# A minibinder for a WWE3 nucleotidyl transferase domain

The binder covers a surface made of a helix with exposed hydrophobic side chains, a neighbouring strand, and a further helical stretch bearing isoleucines and a tyrosine. That surface belongs to the polymerase nucleotidyl transferase domain-containing protein of candidate division WWE3 bacterium CG_4_10_14_0_2_um_filter_41_14. Every structure and binding outcome described here is a computational prediction, not a measurement.

Target sequence: MNERLNIDNTFIDEFCINKGIAYLGLFGSFARNEQTPTSDVDVLIDFDYPQSLFGLSRIKSALETQFGRPVDLVTRTSLKPTIKPYIEKDIQTLYEKR

The starting binder has 83 residues and meets the target with two helices: QEEEEEEEEELSEEDEEEEELKLENKEEFQEAKIELEAEYAEDGMSKEEFEKLLKNVKDIIISQIKRFRKYNRIEREERELEQ

The predicted pose of the binder on its target:
């Protein structure tokens, strides 16, 4: 059966604070409960400050370890305006800095 | 036989080759690669971690391209239905 994502809120809060993450949200199949056993976890992320690809790569790995599944990490700054509505309409917020 | 067709719908073959070439020439990719290599050379990570993080860098960039193309197609189809 398709399992719901196991979310540790304490981990998420501490992780986001320590990494300067301003927003973390699920979208795609996991946000809609349409995931399959092979679905990647689609994650939208935003930061207080620009991040390098090296930094993003480390964040991706840390989230994959936490979720136990591949993570497709997407920055808000990488989204064209025409794409944002399709991603944000089903989004499930995991963390939002004030 | 017949197993080479799992992501054919997301990008054309010519588009994938073009984007992979652009990836190898991107300054952001090269900067991340240099940082990864430096940390690996100083024993800051294992070989397995180095290879994973480098793959992540490539995957992040390629995923942006695939997502852009997927949603542009969907948006165009919705506009055609409304007009």
């Amino acid at each position: 059966m398709n399992e719901r994502l196991n979310i540790d809120n304490t981990f998420i809060d501490e992780f986001c604070i320590n990494k300067g993450i301003a927003y973390l949200g699920l979208f795609g199949s996991f946000a809609r409960n349409e995931q399959t056993p092979t679905s990647d976890v689609d994650v939208l992320i935003d930061f207080d400050y620009p991040q390098s690809l090296f930094g993003l790569s480390r964040i991706k790995s840390a989230l994959e370890t936490q979720f136990g599944r591949p993570v497709d990490l997407v920055t808000r700054t990488s989204l064209k305006p025409t794409i944002k509505p399709y991603i944000e309409k089903d989004i499930q917020t995991l963390y939002e800095k004030r | 036989q017949e197993e080479e067709e799992e992501e054919e719908e997301e990008l054309s073959e010519e588009d994938e080759e073009e984007e992979e070439l652009k990836l190898e020439n991107k300054e952001e990719f090269q900067e991340a690669k240099i940082e990864l290599e430096a940390e690996y050379a100083e024993d800051g990570m294992s070989k397995e971690e180095f290879e994973k993080l480098l793959k992540n860098v490539k995957d992040i960039i390629i995923s942006q391209i695939k997502r852009f193309r997927k949603y542009n197609r969907i948006e165009r189809e919705e506009r055609e239905l409304e007009q």

Each variant is compared with the parent sequence, meaning the best design up to that point.

## Along the binder's second helix

Changing glutamate 75 to glutamine is predicted to leave binding essentially unchanged, so the parent stays. Both side chains rest against target Tyr86, which suggests that this contact does not need a charge.

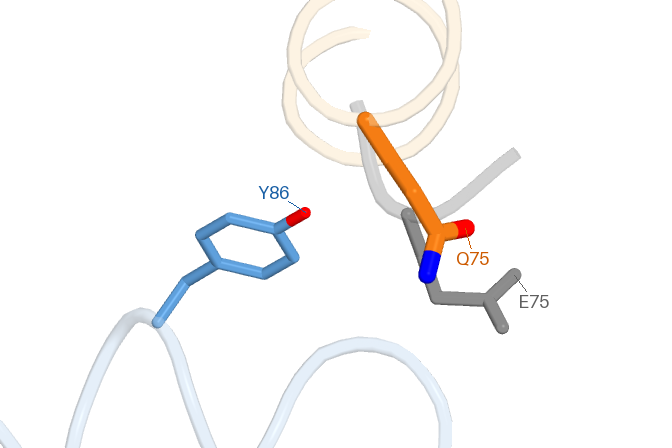
Glutamate 75 to glutamine beside target Tyr86, with the old side chain gray, the new one orange and target residues blue. Throughout, dashed lines are the polar contacts of just the one model drawn; a bond that most other predictions lack is treated as absent in the text.

Together, phenylalanine 68 to tyrosine, tyrosine 71 to lysine and glutamate 78 to lysine are predicted to impair binding and are dropped. Binder position 68 keeps target Lys80 but loses Ile83, position 71 loses Ile87, and position 78 gives up its hydrogen bond and packing with Tyr86. Binder Ile74 also leaves Tyr86. Poorer coverage of this hydrophobic patch is a plausible cause, though no single substitution can be blamed.

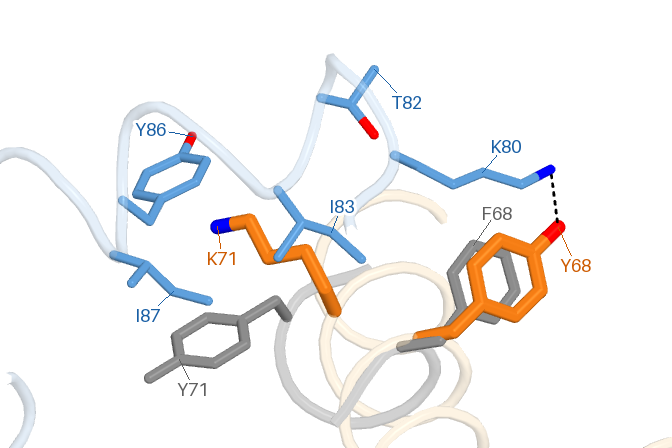
Tyrosine 71 to lysine and phenylalanine 68 to tyrosine, with target Lys80, Ile83, Tyr86 and Ile87.

Serine 63 to lysine makes little difference to predicted binding and is not kept. The binder's serine hydrogen-bonds to Asp72 on the target strand, whereas the longer lysine lies against Asp72 and forms a salt bridge with target Asp40. Binder Arg67 also loses touch with target Phe27, so gains and losses may cancel.

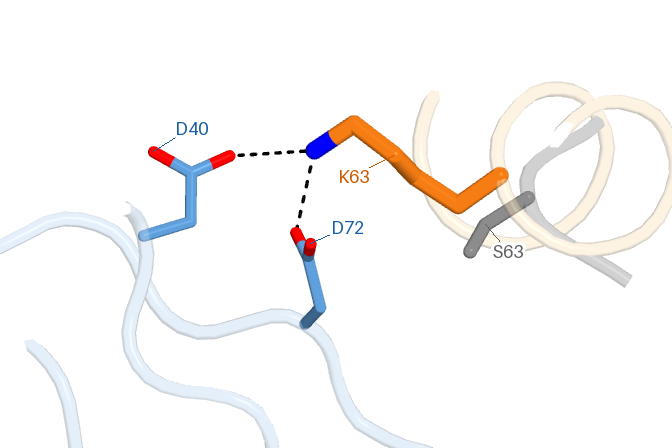
Serine 63 to lysine near target Asp40 and Asp72.

The pairing of glutamate 39 to tryptophan with tyrosine 71 to leucine is predicted to impair binding and is set aside. Tryptophan, on the binder's first helix, meets target Phe54, but the salt bridges from binder positions 39 and 49 to target Arg58 disappear. Leu71 reaches only target Ile83, and binder Ile74 and Glu78 lose interactions with Tyr86. Either site could be responsible.

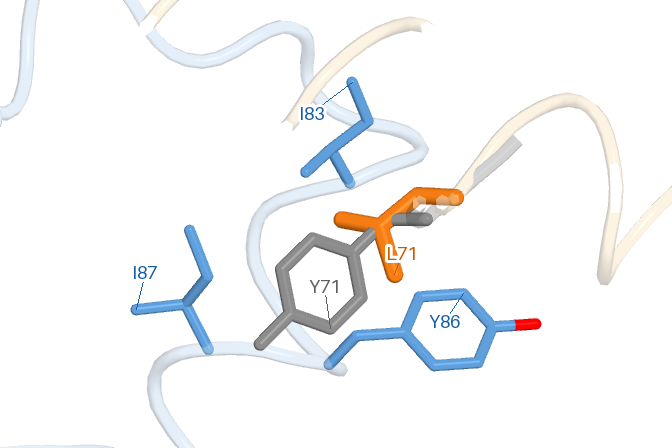
Tyrosine 71 to leucine, with target Ile83, Tyr86 and Ile87.

## The target helix around Leu56

Isoleucine 60 to glutamine is predicted to impair binding, and the parent stands. The binder's isoleucine sits against target Leu56 and Lys60, while glutamine retains only Lys60. A polar amide probably suits this hydrophobic spot poorly, even though binder Leu53 gains contact with target Phe54.

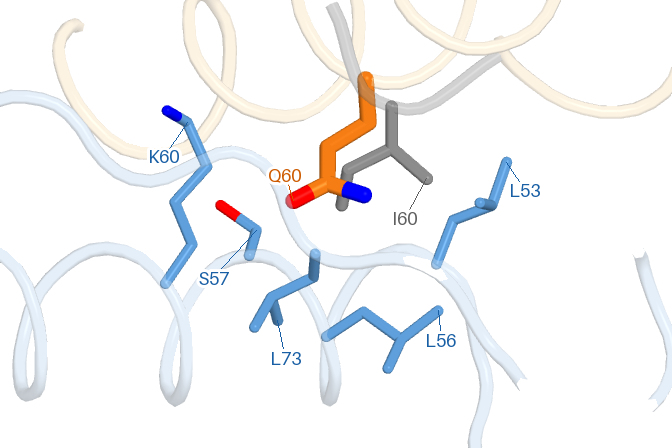
Isoleucine 60 to glutamine among target Leu53, Leu56, Ser57, Lys60 and Leu73.

Combining asparagine 56 to aspartate with isoleucine 60 to phenylalanine is predicted to impair binding severely, and the variant is discarded. It cannot be placed on the target with confidence, so its contacts are unknown. In the parent, binder Asn56 hydrogen-bonds to target Ser61 and the backbone of Ser57. Aspartate lacks the amide's hydrogen-bond donor and phenylalanine may crowd the space near target Leu56, but neither explanation is tested alone.

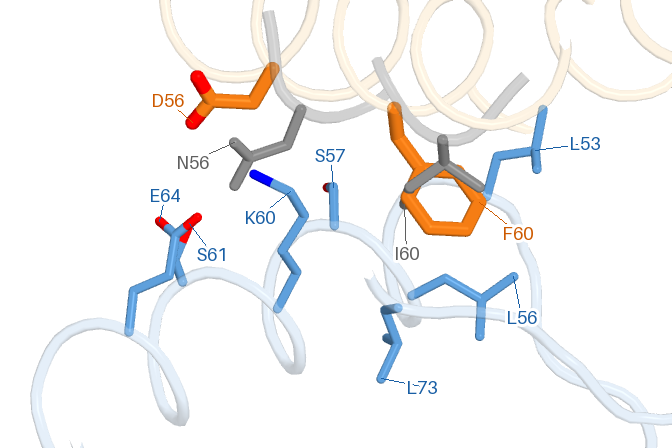
Isoleucine 60 to phenylalanine and asparagine 56 to aspartate, with target Leu56, Ser57, Lys60 and Ser61.

With leucine 36 to phenylalanine and asparagine 72 to histidine, predicted binding holds about level, and neither is adopted. Binder Phe36 keeps the leucine's contact with target Phe54 and extends to Ser57. Binder Asn72 only grazes target Thr82 and Ile83, and histidine finds no lasting partner. The added bulk brings no evident benefit.

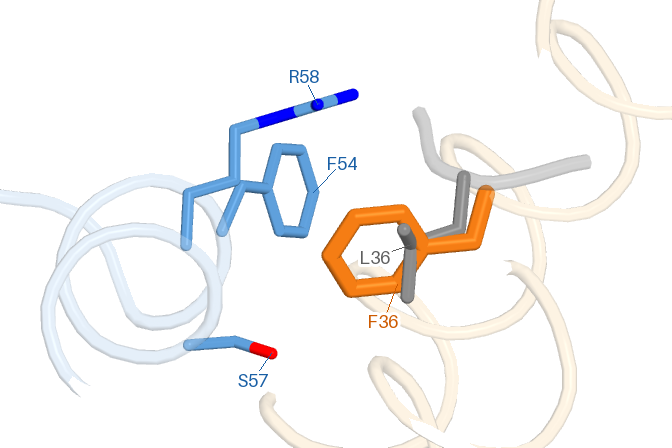
Leucine 36 to phenylalanine beside target Phe54, Ser57 and Arg58.

## The target strand and its surroundings

Arginine 67 to threonine is predicted to improve binding and gives a new parent sequence. Threonine keeps the packing against target Phe27 and Val74 but gives up the salt bridge with Asp72. Binder Ser63 now packs against target Asp72, Gln64 reaches Val74, and Glu24 pairs with Lys80, while Ile74 leaves Tyr86. The compact side chain may let the helix settle against the strand, outweighing the lost charge pair.

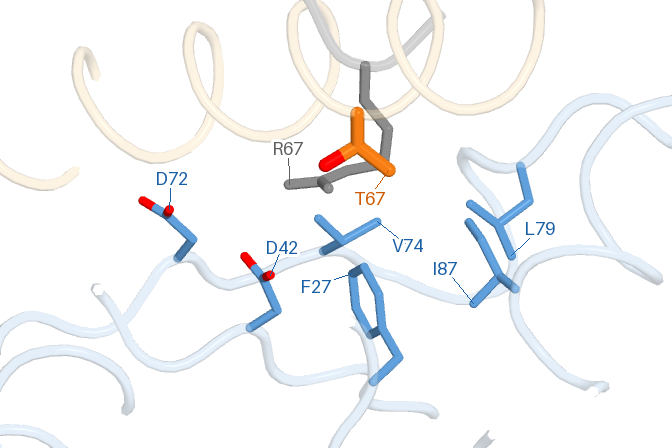
Arginine 67 to threonine, with target Phe27, Asp72 and Val74.

Leucine 21 to aspartate plus serine 63 to asparagine is predicted to impair binding and is not retained. Aspartate abandons the leucine's packing on target Ser78 and Lys80, and asparagine trades a hydrogen bond to target Asp72 for one to the Leu73 backbone. Binder Ile74 regains Tyr86, but Glu24, Glu35 and Met45 lose interactions with target Lys80, Ser52 and Phe54, respectively. The first helix may be seated less well, though the two substitutions cannot be separated.

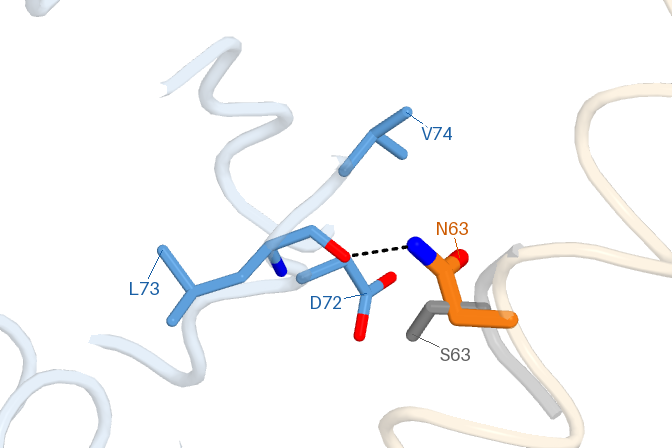
Serine 63 to asparagine along target Asp72, Leu73 and Val74.

## Target Phe54 and the Ile83 patch

Leucine 53 to alanine, made with glutamate 75 to glutamine, is predicted to improve binding, and both enter the parent. Binder position 53 shifts its contact from target Ser57 and Arg58 to Phe54, perhaps because a small side chain permits a closer approach. Gln75 still rests on target Tyr86. Since that substitution was neutral alone, alanine is the likelier contributor, although it is never tested by itself.

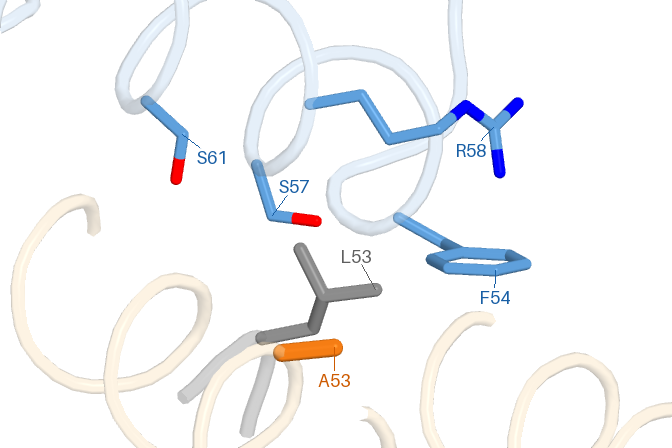
Leucine 53 to alanine, with target Phe54, Ser57 and Arg58.

A variant carrying glutamate 13 to lysine and asparagine 72 to valine is predicted to impair binding and is passed over. Binder Glu13 lies against target Thr82, which lysine only brushes, and position 72 remains marginal to target Ile83. Binder Lys70 actually exchanges a like-charge approach to target Arg32 for a salt bridge with Asp42, so the contacts do not readily explain the result.

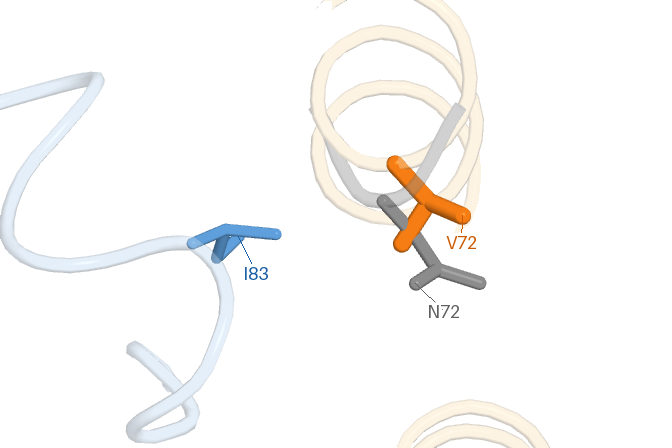
Asparagine 72 to valine near target Ile83.

On its own, tyrosine 71 to leucine is predicted to impair binding, so tyrosine stays. In this parent, the binder's tyrosine touches target Phe27, Ile83, Tyr86 and Ile87 and hydrogen-bonds to Arg32. Leucine keeps only the isoleucines, suggesting that hydrophobicity cannot replace the reach of the ring and its hydroxyl.

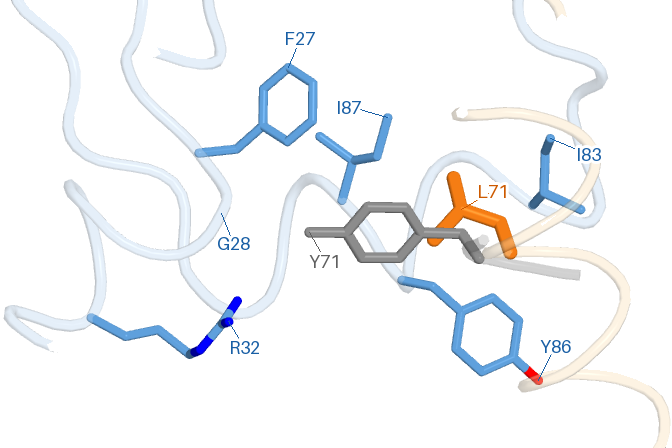
Tyrosine 71 to leucine among target Phe27, Arg32, Ile83, Tyr86 and Ile87.

Replacing alanine 32 with lysine is also predicted to impair binding and is rejected. The binder's alanine nestles against target Leu53 and Phe54. Lysine keeps Leu53 and hydrogen-bonds to the backbone of target Gln51, but loses Phe54. A long, charged side chain seems a poor match for this hydrophobic site.

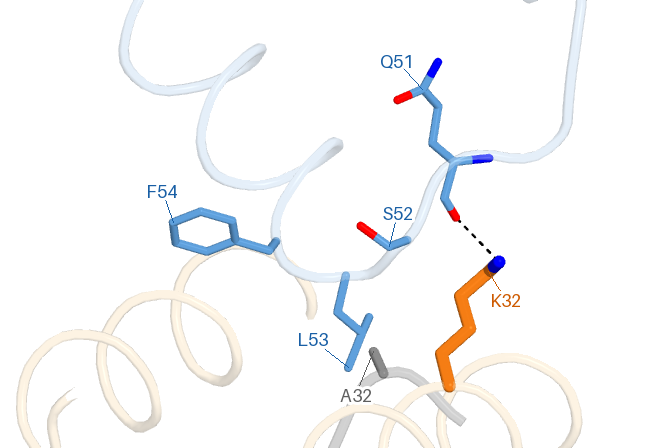
Alanine 32 to lysine beside target Gln51, Leu53 and Phe54.

Tyrosine 71 to phenylalanine is predicted to impair binding, leaving the parent in place. The ring preserves all the tyrosine's packing partners, and binder Ile74 regains target Tyr86, but the hydrogen bond to target Arg32 is gone. The hydroxyl therefore appears to matter, consistent with the leucine and lysine variants, which also lack it.

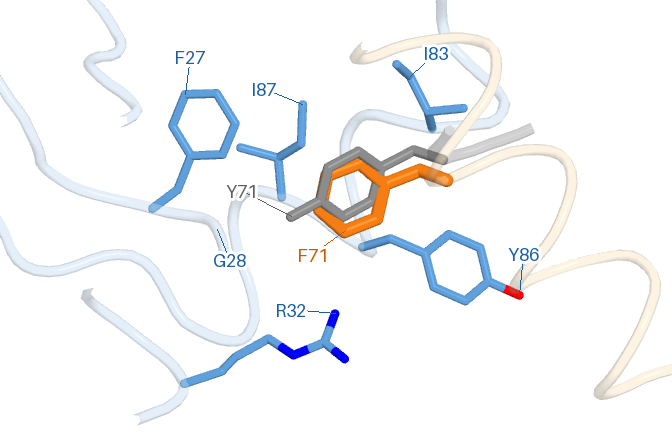
Tyrosine 71 to phenylalanine, with target Phe27, Arg32, Ile83, Tyr86 and Ile87.

Glutamate 17 to serine, aspartate 59 to lysine and glutamate 78 to serine are jointly predicted to impair binding and go no further. Binder Ser17 loses the glutamate's packing on target Lys80 and Thr82 and its hydrogen bond to Thr82. Binder Lys59 lies against the like-charged target Lys60, while Ser78 still touches target Tyr86. The changes at 17 and 59 are both plausible causes, but neither is isolated.

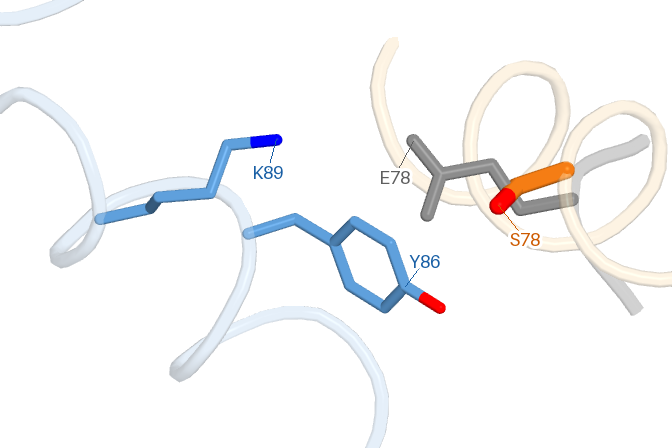
Glutamate 78 to serine near target Tyr86 and Lys89.

Alanine 32 to glycine, leucine 36 to alanine and valine 57 to methionine are together predicted to improve binding, and all are carried forward. Binder Gly32 only skims target Phe54, Ala36 keeps contact with it, and Met57 spans target Leu53 and Phe54, where valine reached only Leu53. Binder Phe29 and Ile60 gain packing on target Leu53, and Glu35 on Phe54. Smaller residues may make room while flexible methionine fills in, but the credit belongs to the set.

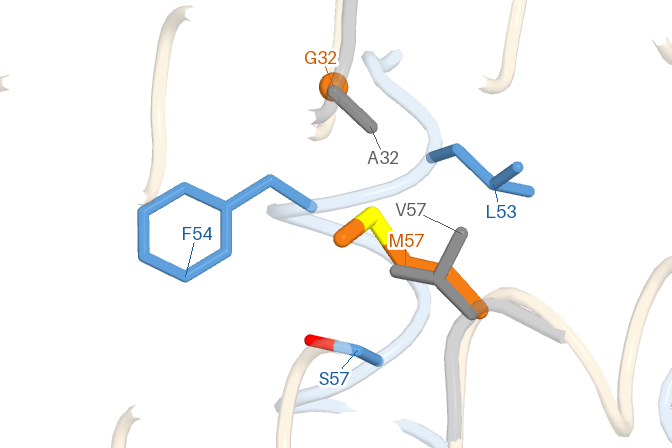
Valine 57 to methionine and alanine 32 to glycine, with target Leu53, Phe54 and Ser57.

## What this target wants from a binder

The best design combines Gly32, Ala36, Ala53, Met57, Thr67 and Gln75. It has a confidently modelled interface and is predicted to bind far better than the start.

Final sequence: QEEEEEEEEELSEEDEEEEELKLENKEEFQEGKIEAEAEYAEDGMSKEEFEKALKNMKDIIISQIKTFRKYNRIQREERELEQ

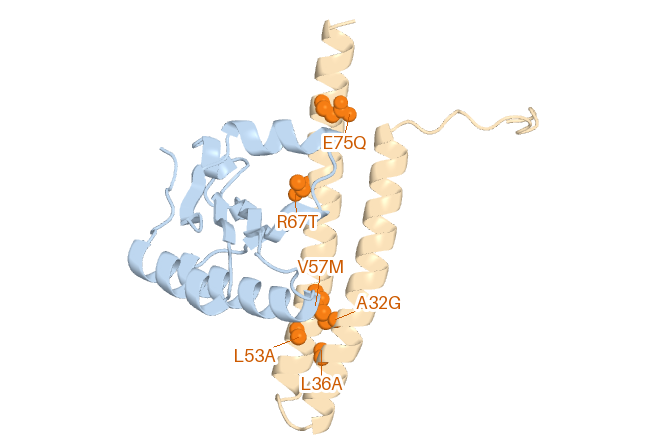
The whole final complex, with the target pale blue, the binder pale orange and side chains that differ from the start as orange spheres.

Around target Leu53 and Phe54, the predictions favor small residues at binder positions 32, 36 and 53 in combination with methionine at 57. Beside target Leu56 and Ser57, they favor keeping hydrophobic Ile60 and the hydrogen-bonding amide of Asn56. Over target Phe27 and Val74, compact Thr67 is preferred to arginine.

Against target Ile83, Tyr86 and Ile87, the predictions most consistently favor tyrosine at binder position 71, although its hydrogen bond to Arg32 is absent from the final model. Binder Phe68, Glu17, Leu21 and Glu39 are sensible to retain, but were changed only in groups. Position 75 accepts glutamate or glutamine, and 63 accepts serine or lysine.

The predictions argue against lysine at 32, glutamine at 60, leucine or phenylalanine at 71, and especially aspartate at 56 combined with phenylalanine at 60. Across these variants, close hydrophobic fit appears more valuable than an added salt bridge.